# Side-chain swaps in an antibody Fv against a bacterial DUF488 family protein

This site on a bacterial DUF488 family protein is crowded with arginines and lysines, spread over loops and helices. Each has a positively charged tip on a hydrocarbon stem, so a binder has to accommodate both charge and nonpolar surface while paying for the water it displaces.

Target sequence: MIEVRRIYDGLNKDNFNVFVDRLYPRGVKKENFNNVLWAKDLTPSSELRKAYHNKEISFKEFSDSYFKELNGNRDLSFLKGKDIVLLTAVKDIDKSHIPTLLKYLNENL

Starting Fv: VH: QVQLVQSGAEVKKPGASVKVSCKAFGYDFDDRYMHWVRQAPGQGLEWVGWINPDDGDTNYAQKFQGRVTMTRDTSISTAYMELSRLRSDDTAVYYCARESEETPGIGIWGQGTMVTVSS VL: DIQMTQSPSSVSASVGDRVTIACRASESISDELNWYQQRPGKAPQLLIYAASKLHSGVPSRFSGSGSGTDFTLTINSLQPEDFATYYCQQGYDDPFTFGGGTKLEIK

Residues labelled heavy or light belong to the binder and are numbered sequentially along each chain, without an antibody numbering scheme. All structures and binding effects here are computed estimates that await experimental confirmation.

## Step 1: heavy D54E

The heavy D54E variant's predicted affinity is lower than that of the starting design. In CDR-H2, heavy Asp54 lies against target Arg49 and forms a salt bridge with it. Glutamate keeps the charge but adds a methylene, which may fit this spot less well. The variant has no reliable modelled pose in which to check that idea, and the starting design stays.

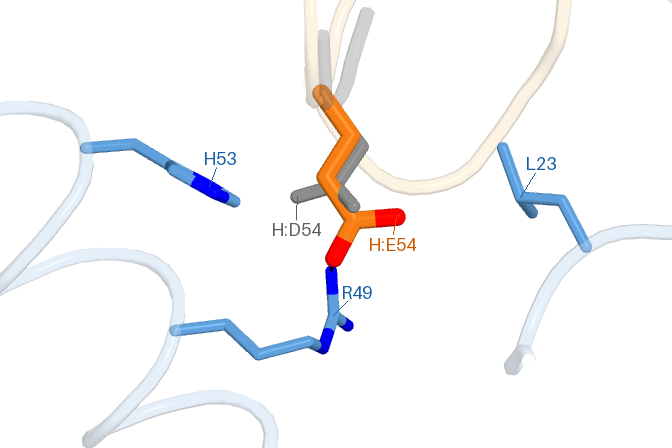
Heavy D54E near target Leu23, Arg49 and His53, with the old side chain gray, the new one orange and target residues blue. Here and below, any dashes link polar atoms that lie close in one sampled model; only those that persist from model to model count as bonds in the text.

## Step 2: light D93E

With light D93E, computed binding stays about level with the start. Light Asp93 in CDR-L3 rests against target Lys29, whereas the glutamate finds no lasting partner. That contact probably contributes little. The swap is not kept.

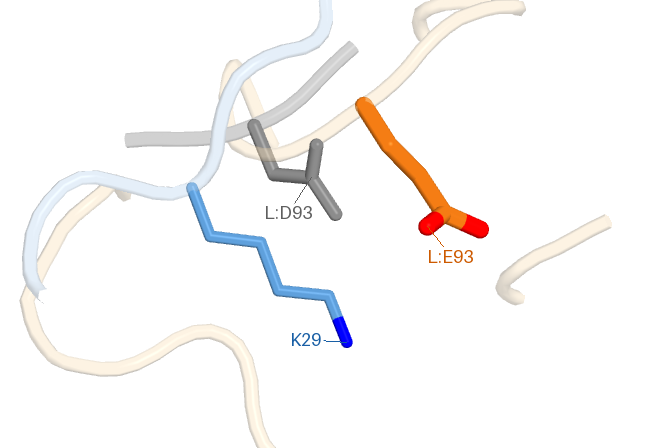
Light D93E beside target Lys29.

## Step 3: light E32K and Y92D

Predicted affinity after light E32K and Y92D stands below that of the start. Before the swaps, light Glu32 in CDR-L1 touches target Lys30, while light Tyr92 in CDR-L3 leans on target Lys29 and Glu31 and hydrogen-bonds to the latter. The new contacts are uncertain. Each swap could bring like charges together, and Y92D also removes a ring, but their effects cannot be separated. Both are dropped.

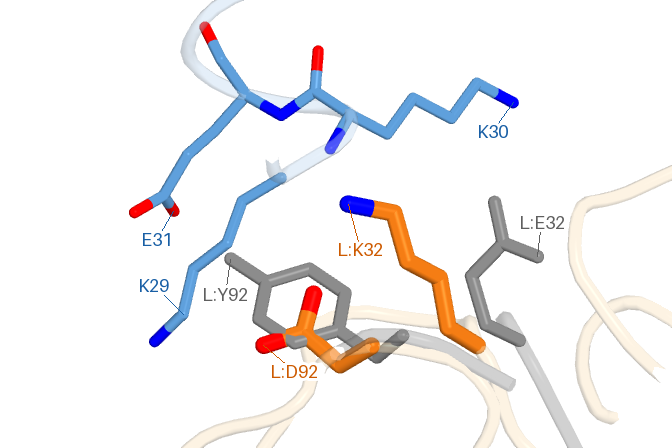
Light E32K and Y92D with target Lys29, Lys30 and Glu31.

## Step 4: light D31E

Assessed with light D31E, the binder is predicted to underperform the start. Light Asp31 in CDR-L1 forms a salt bridge with target Lys30. The longer acid could in principle do the same, but the variant cannot be placed with confidence, so the contacts leave the loss unexplained. Aspartate stays.

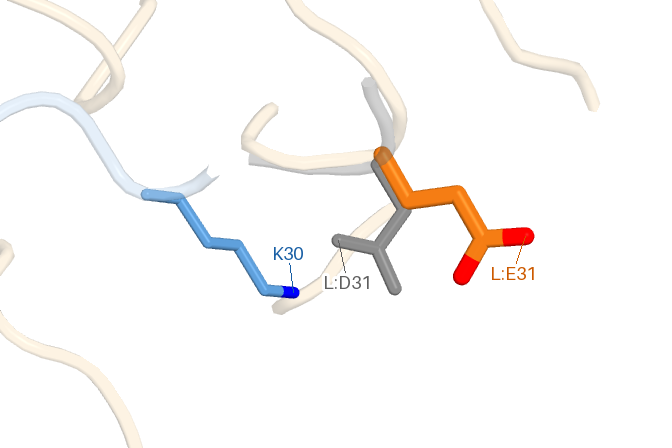
Light D31E near target Lys30, with the variant laid onto the earlier design's pose.

## Step 5: heavy D31Q and Y33D

The variant with heavy D31Q and Y33D has a far lower computed affinity than the start. Both positions are in CDR-H1. Heavy Asp31 pairs with target Arg22 and Arg49, and heavy Tyr33 lies against target Leu23 and Arg26 while hydrogen-bonding to the backbone of target Tyr24.

No dependable pose emerges. Glutamine lacks the charge for salt bridges and aspartate lacks the ring's reach and surface, so either swap could contribute. Neither is kept.

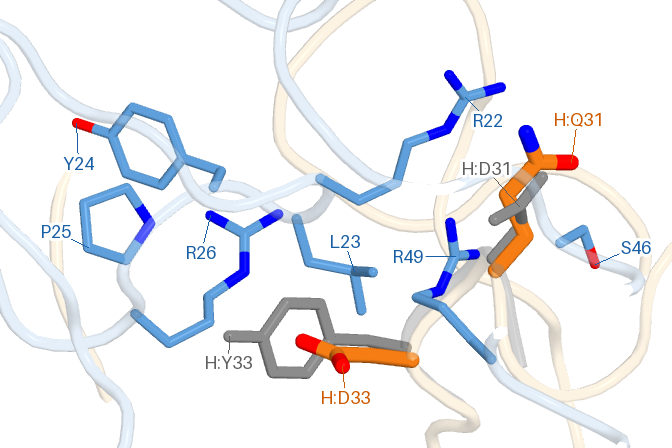
Heavy D31Q and Y33D, overlaid on the earlier pose, among target residues including Arg22, Leu23, Tyr24, Arg26 and Arg49.

## Step 6: heavy D28R and P104I

Given heavy D28R and P104I, predicted binding drops relative to the start. Heavy Asp28 in CDR-H1 sits against target Ser46, and heavy Pro104 in CDR-H3 only grazes target Arg26. Where the replacements settle is unclear. An arginine facing this basic surface may be repelled, though a cost from the isoleucine cannot be excluded. The start remains the best design so far.

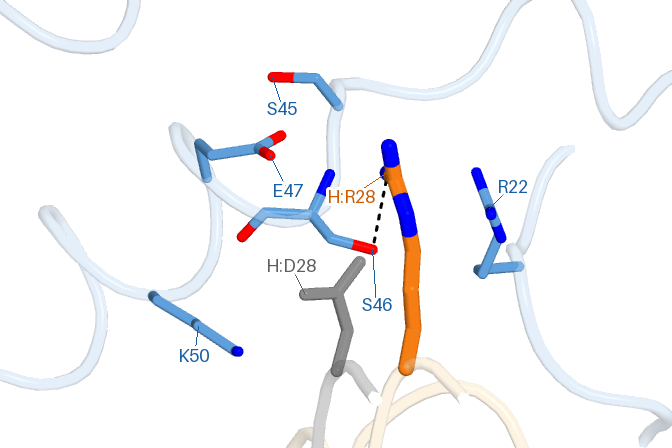
Heavy D28R with target Arg22, Ser45, Ser46, Glu47 and Lys50.

## Step 7: light D31Q and D93L

Modelled affinity after light D31Q and D93L stands roughly level with that of the start. Light Gln31 gives up the salt bridge to target Lys30 and holds no steady contact. Light Leu93 meets target Lys29 as the aspartate did, and light Phe96 comes to rest on target Arg26. Either the bridge is worth little or the other changes offset its loss. The pair is set aside.

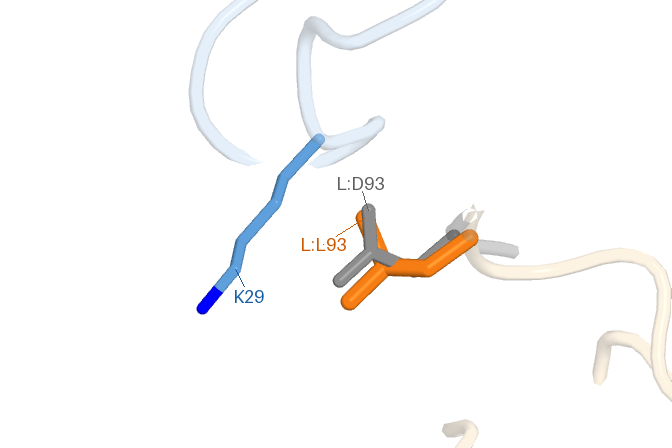
Light D93L beside target Lys29.

## Step 8: heavy D30I and P104L

With heavy D30I and P104L, the binder outperforms the start in predicted binding. In CDR-H1, heavy Asp30 has a hydrogen bond to target Ser46 and a salt bridge to target Arg49, which isoleucine trades for packing against target Arg49 and Lys50. Heavy Leu104 reaches target Tyr24 and makes a backbone hydrogen bond with target Arg26, which the proline hardly touched. Elsewhere, heavy Asp31 picks up a hydrogen bond to target Ser46, and light Phe96 meets target Arg26.

Covering the stems of the basic residues may be worth more than another acid, since heavy Asp31 and Asp54 already pair with target Arg49. The gain belongs to the two swaps jointly, and both are carried forward.

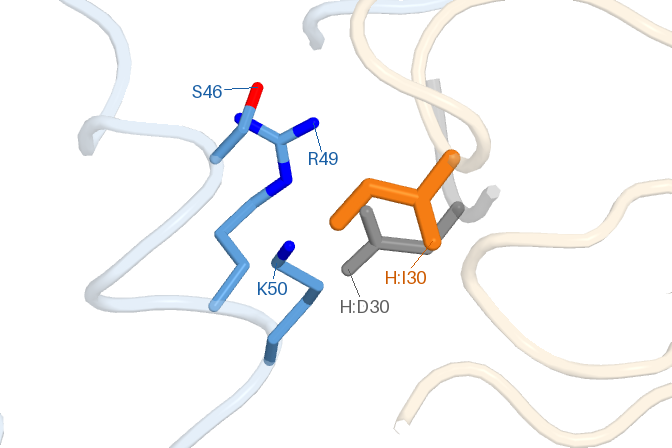
Heavy D30I with target Ser46, Arg49 and Lys50.

## Step 9: heavy D31N

The heavy D31N variant's expected affinity is about the same as that of the best design so far, from step 8. Asparagine loses the salt bridges to target Arg22 and Arg49 but hydrogen-bonds to target Ser46 and Arg49. Meanwhile, heavy Asp28 leaves target Ser46 for a salt bridge with target Lys50. This rearrangement may make up for the missing charge. Aspartate is retained.

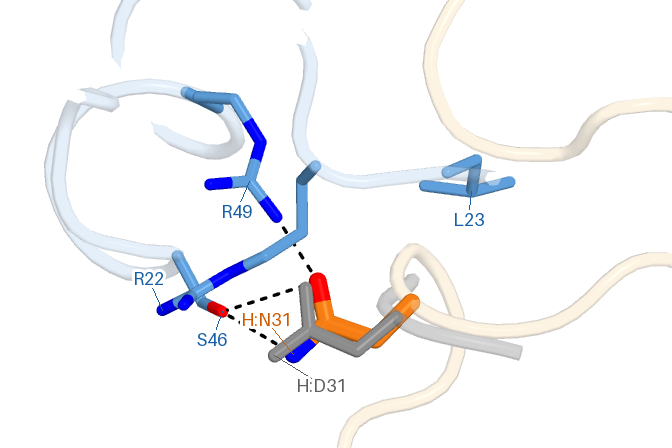
Heavy D31N with target Arg22, Leu23, Ser46 and Arg49.

## Step 10: heavy I30T and D54E

Predicted binding, given heavy I30T and D54E, drops far below that of the step 8 design. Heavy Thr30 offers a hydrogen bond to target Arg49 in place of isoleucine's packing on target Arg49 and Lys50. Heavy Glu54 keeps the aspartate's salt bridge to target Arg49 and hydrogen bonds to target His53, and also presses against that histidine. Heavy Arg32 now lies near the like-charged target Arg22, and light Asp93 regains target Lys29.

Lost nonpolar contact and charge repulsion are plausible costs. D54E was unfavorable alone, so it may contribute despite its preserved bonds. Neither swap is kept.

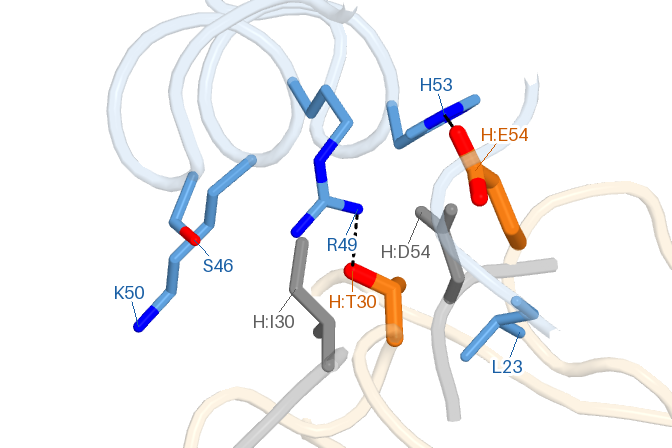
Heavy I30T and D54E with target Leu23, Ser46, Arg49, Lys50 and His53.

## Step 11: heavy R32S and Y33E

Computed affinity after heavy R32S and Y33E stands below that of the step 8 design. Serine removes a CDR-H1 positive charge near target Lys40 and only brushes target Leu23. Heavy Glu33 stays against target Arg26 and forms a salt bridge with it, but lacks tyrosine's contacts with target Leu23 and the Tyr24 backbone. Light Phe96 loses target Arg26, while heavy Asp28 gains a hydrogen bond to target Ser46.

A likely reading is that the ion pair does not replace the ring, although the serine's share is unknown. Both swaps are dropped.

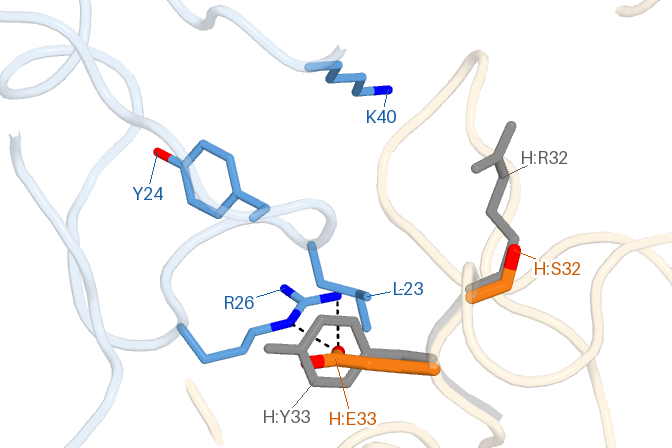
Heavy R32S and Y33E with target Leu23, Tyr24, Arg26 and Lys40.

## Step 12: heavy Y33A and light D94Y

Assessed with heavy Y33A and light D94Y, the binder is predicted to underperform the step 8 design by a wide margin. Alanine is too small to reproduce tyrosine's packing on target Leu23 and Arg26 and has no hydroxyl for the target Tyr24 backbone. Light Asp94 in CDR-L3 scarcely reaches target Arg26, but replacing it removes a charge and adds bulk. The variant's pose is unresolved, and neither swap is isolated or kept.

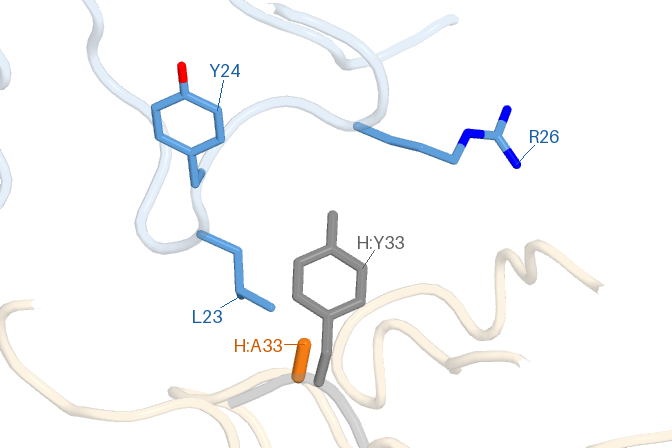
Heavy Y33A with target Leu23, Tyr24 and Arg26.

## Step 13: heavy D55Y and light Y92W

The variant with heavy D55Y and light Y92W has a higher predicted affinity than the step 8 design. Heavy Asp55 in CDR-H2 only skims target His53, whereas tyrosine lies against target Asp21, Ala89 and Val90 and hydrogen-bonds to that aspartate. Light Trp92 rests on target Lys30, giving up the old ring's contacts with target Lys29 and Glu31.

Tyrosine seems suited to a patch that combines small nonpolar residues with a hydrogen-bond acceptor, though the tryptophan may contribute too. Both swaps are carried forward.

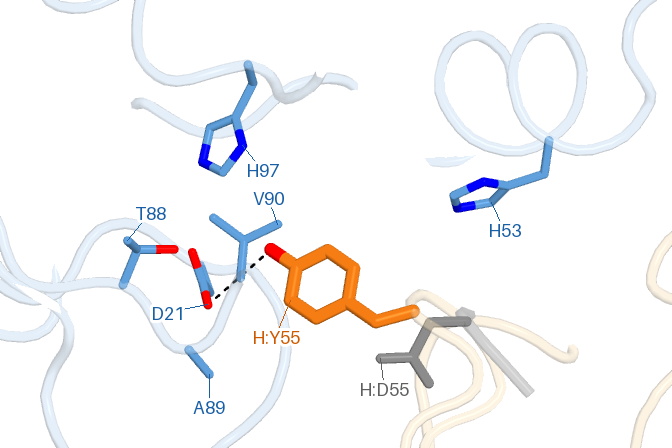
Heavy D55Y with target Asp21, His53, Thr88, Ala89, Val90 and His97.

## Step 14: heavy R32I

With heavy R32I, modelled binding rises above that of the step 13 design. Both side chains make only glancing contact with target Leu23, and heavy Leu104 loses its hold on target Tyr24 and Arg26, so direct contacts do not explain the gain. Relief of repulsion is possible, since earlier models put heavy Arg32 near target Lys40 or Arg22. Any similar benefit from R32S could have been masked by Y33E. Isoleucine is kept.

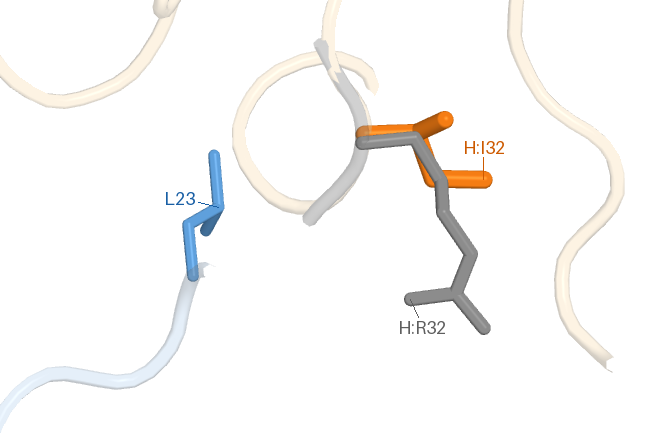
Heavy R32I beside target Leu23.

## Step 15: heavy I30N and D54G

Predicted affinity after heavy I30N and D54G stands far below that of the step 14 design. Both original residues engage target Arg49, with heavy Ile30 also touching target Lys50 and heavy Asp54 hydrogen-bonding to target His53. The variant yields no trustworthy pose. Making one position polar and stripping the other of its carboxylate probably weakens the grip on this helix. Both swaps are dropped.

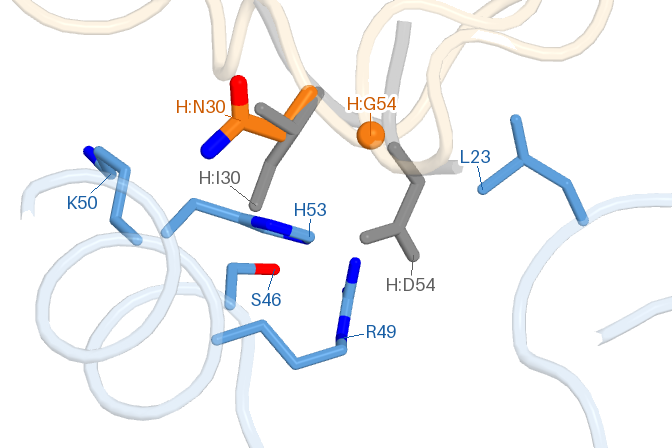
Heavy I30N and D54G, overlaid on the earlier pose, with target Leu23, Ser46, Arg49, Lys50 and His53.

## The resulting design

The step 14 design ranks best overall, combining heavy D30I, R32I, D55Y and P104L with light Y92W. Its predicted binding is far better than the start's, and its interface is modelled with moderate confidence.

Final Fv: VH: QVQLVQSGAEVKKPGASVKVSCKAFGYDFIDIYMHWVRQAPGQGLEWVGWINPDYGDTNYAQKFQGRVTMTRDTSISTAYMELSRLRSDDTAVYYCARESEETLGIGIWGQGTMVTVSS VL: DIQMTQSPSSVSASVGDRVTIACRASESISDELNWYQQRPGKAPQLLIYAASKLHSGVPSRFSGSGSGTDFTLTINSLQPEDFATYYCQQGWDDPFTFGGGTKLEIK

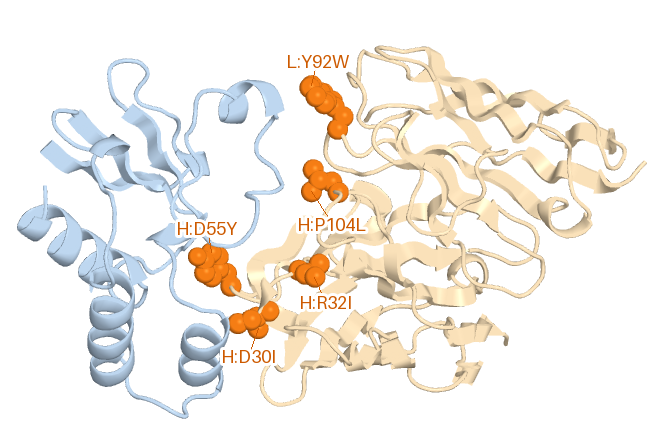
The whole final complex, with the target pale blue, the binder pale orange and side chains that differ from the start as orange spheres.

## What this target wants from a binder

The predictions favor an interface carried mostly by the heavy chain, mixing well-placed acids with nonpolar and aromatic side chains. At the target helix bearing Arg49, Lys50 and His53, they favor a hydrophobic residue at heavy 30 and the short acid aspartate at heavy 54. Heavy 31 accepts aspartate or asparagine.

Around target Arg26, the favored design has heavy Tyr33, heavy Trp50 and light Phe96, with heavy Glu99 supplying the countercharge. Heavy Tyr55 covers target Asp21, Ala89 and Val90, and heavy Asp57 pairs with target Lys91. Light Glu32 and Trp92 meet target Lys30, while light 93 appears tolerant. Heavy 50, 57 and 99 and light 96 were never varied, and the preferences at heavy 30, 33, 55 and 104 and light 32 and 92 rest on paired swaps.

The predictions argue against lengthening the acids at heavy 54 or light 31, removing the ring at heavy 33, or making heavy 30 polar. They also favor keeping positive charge away from this basic surface, most directly at heavy 32, where isoleucine ranks above arginine.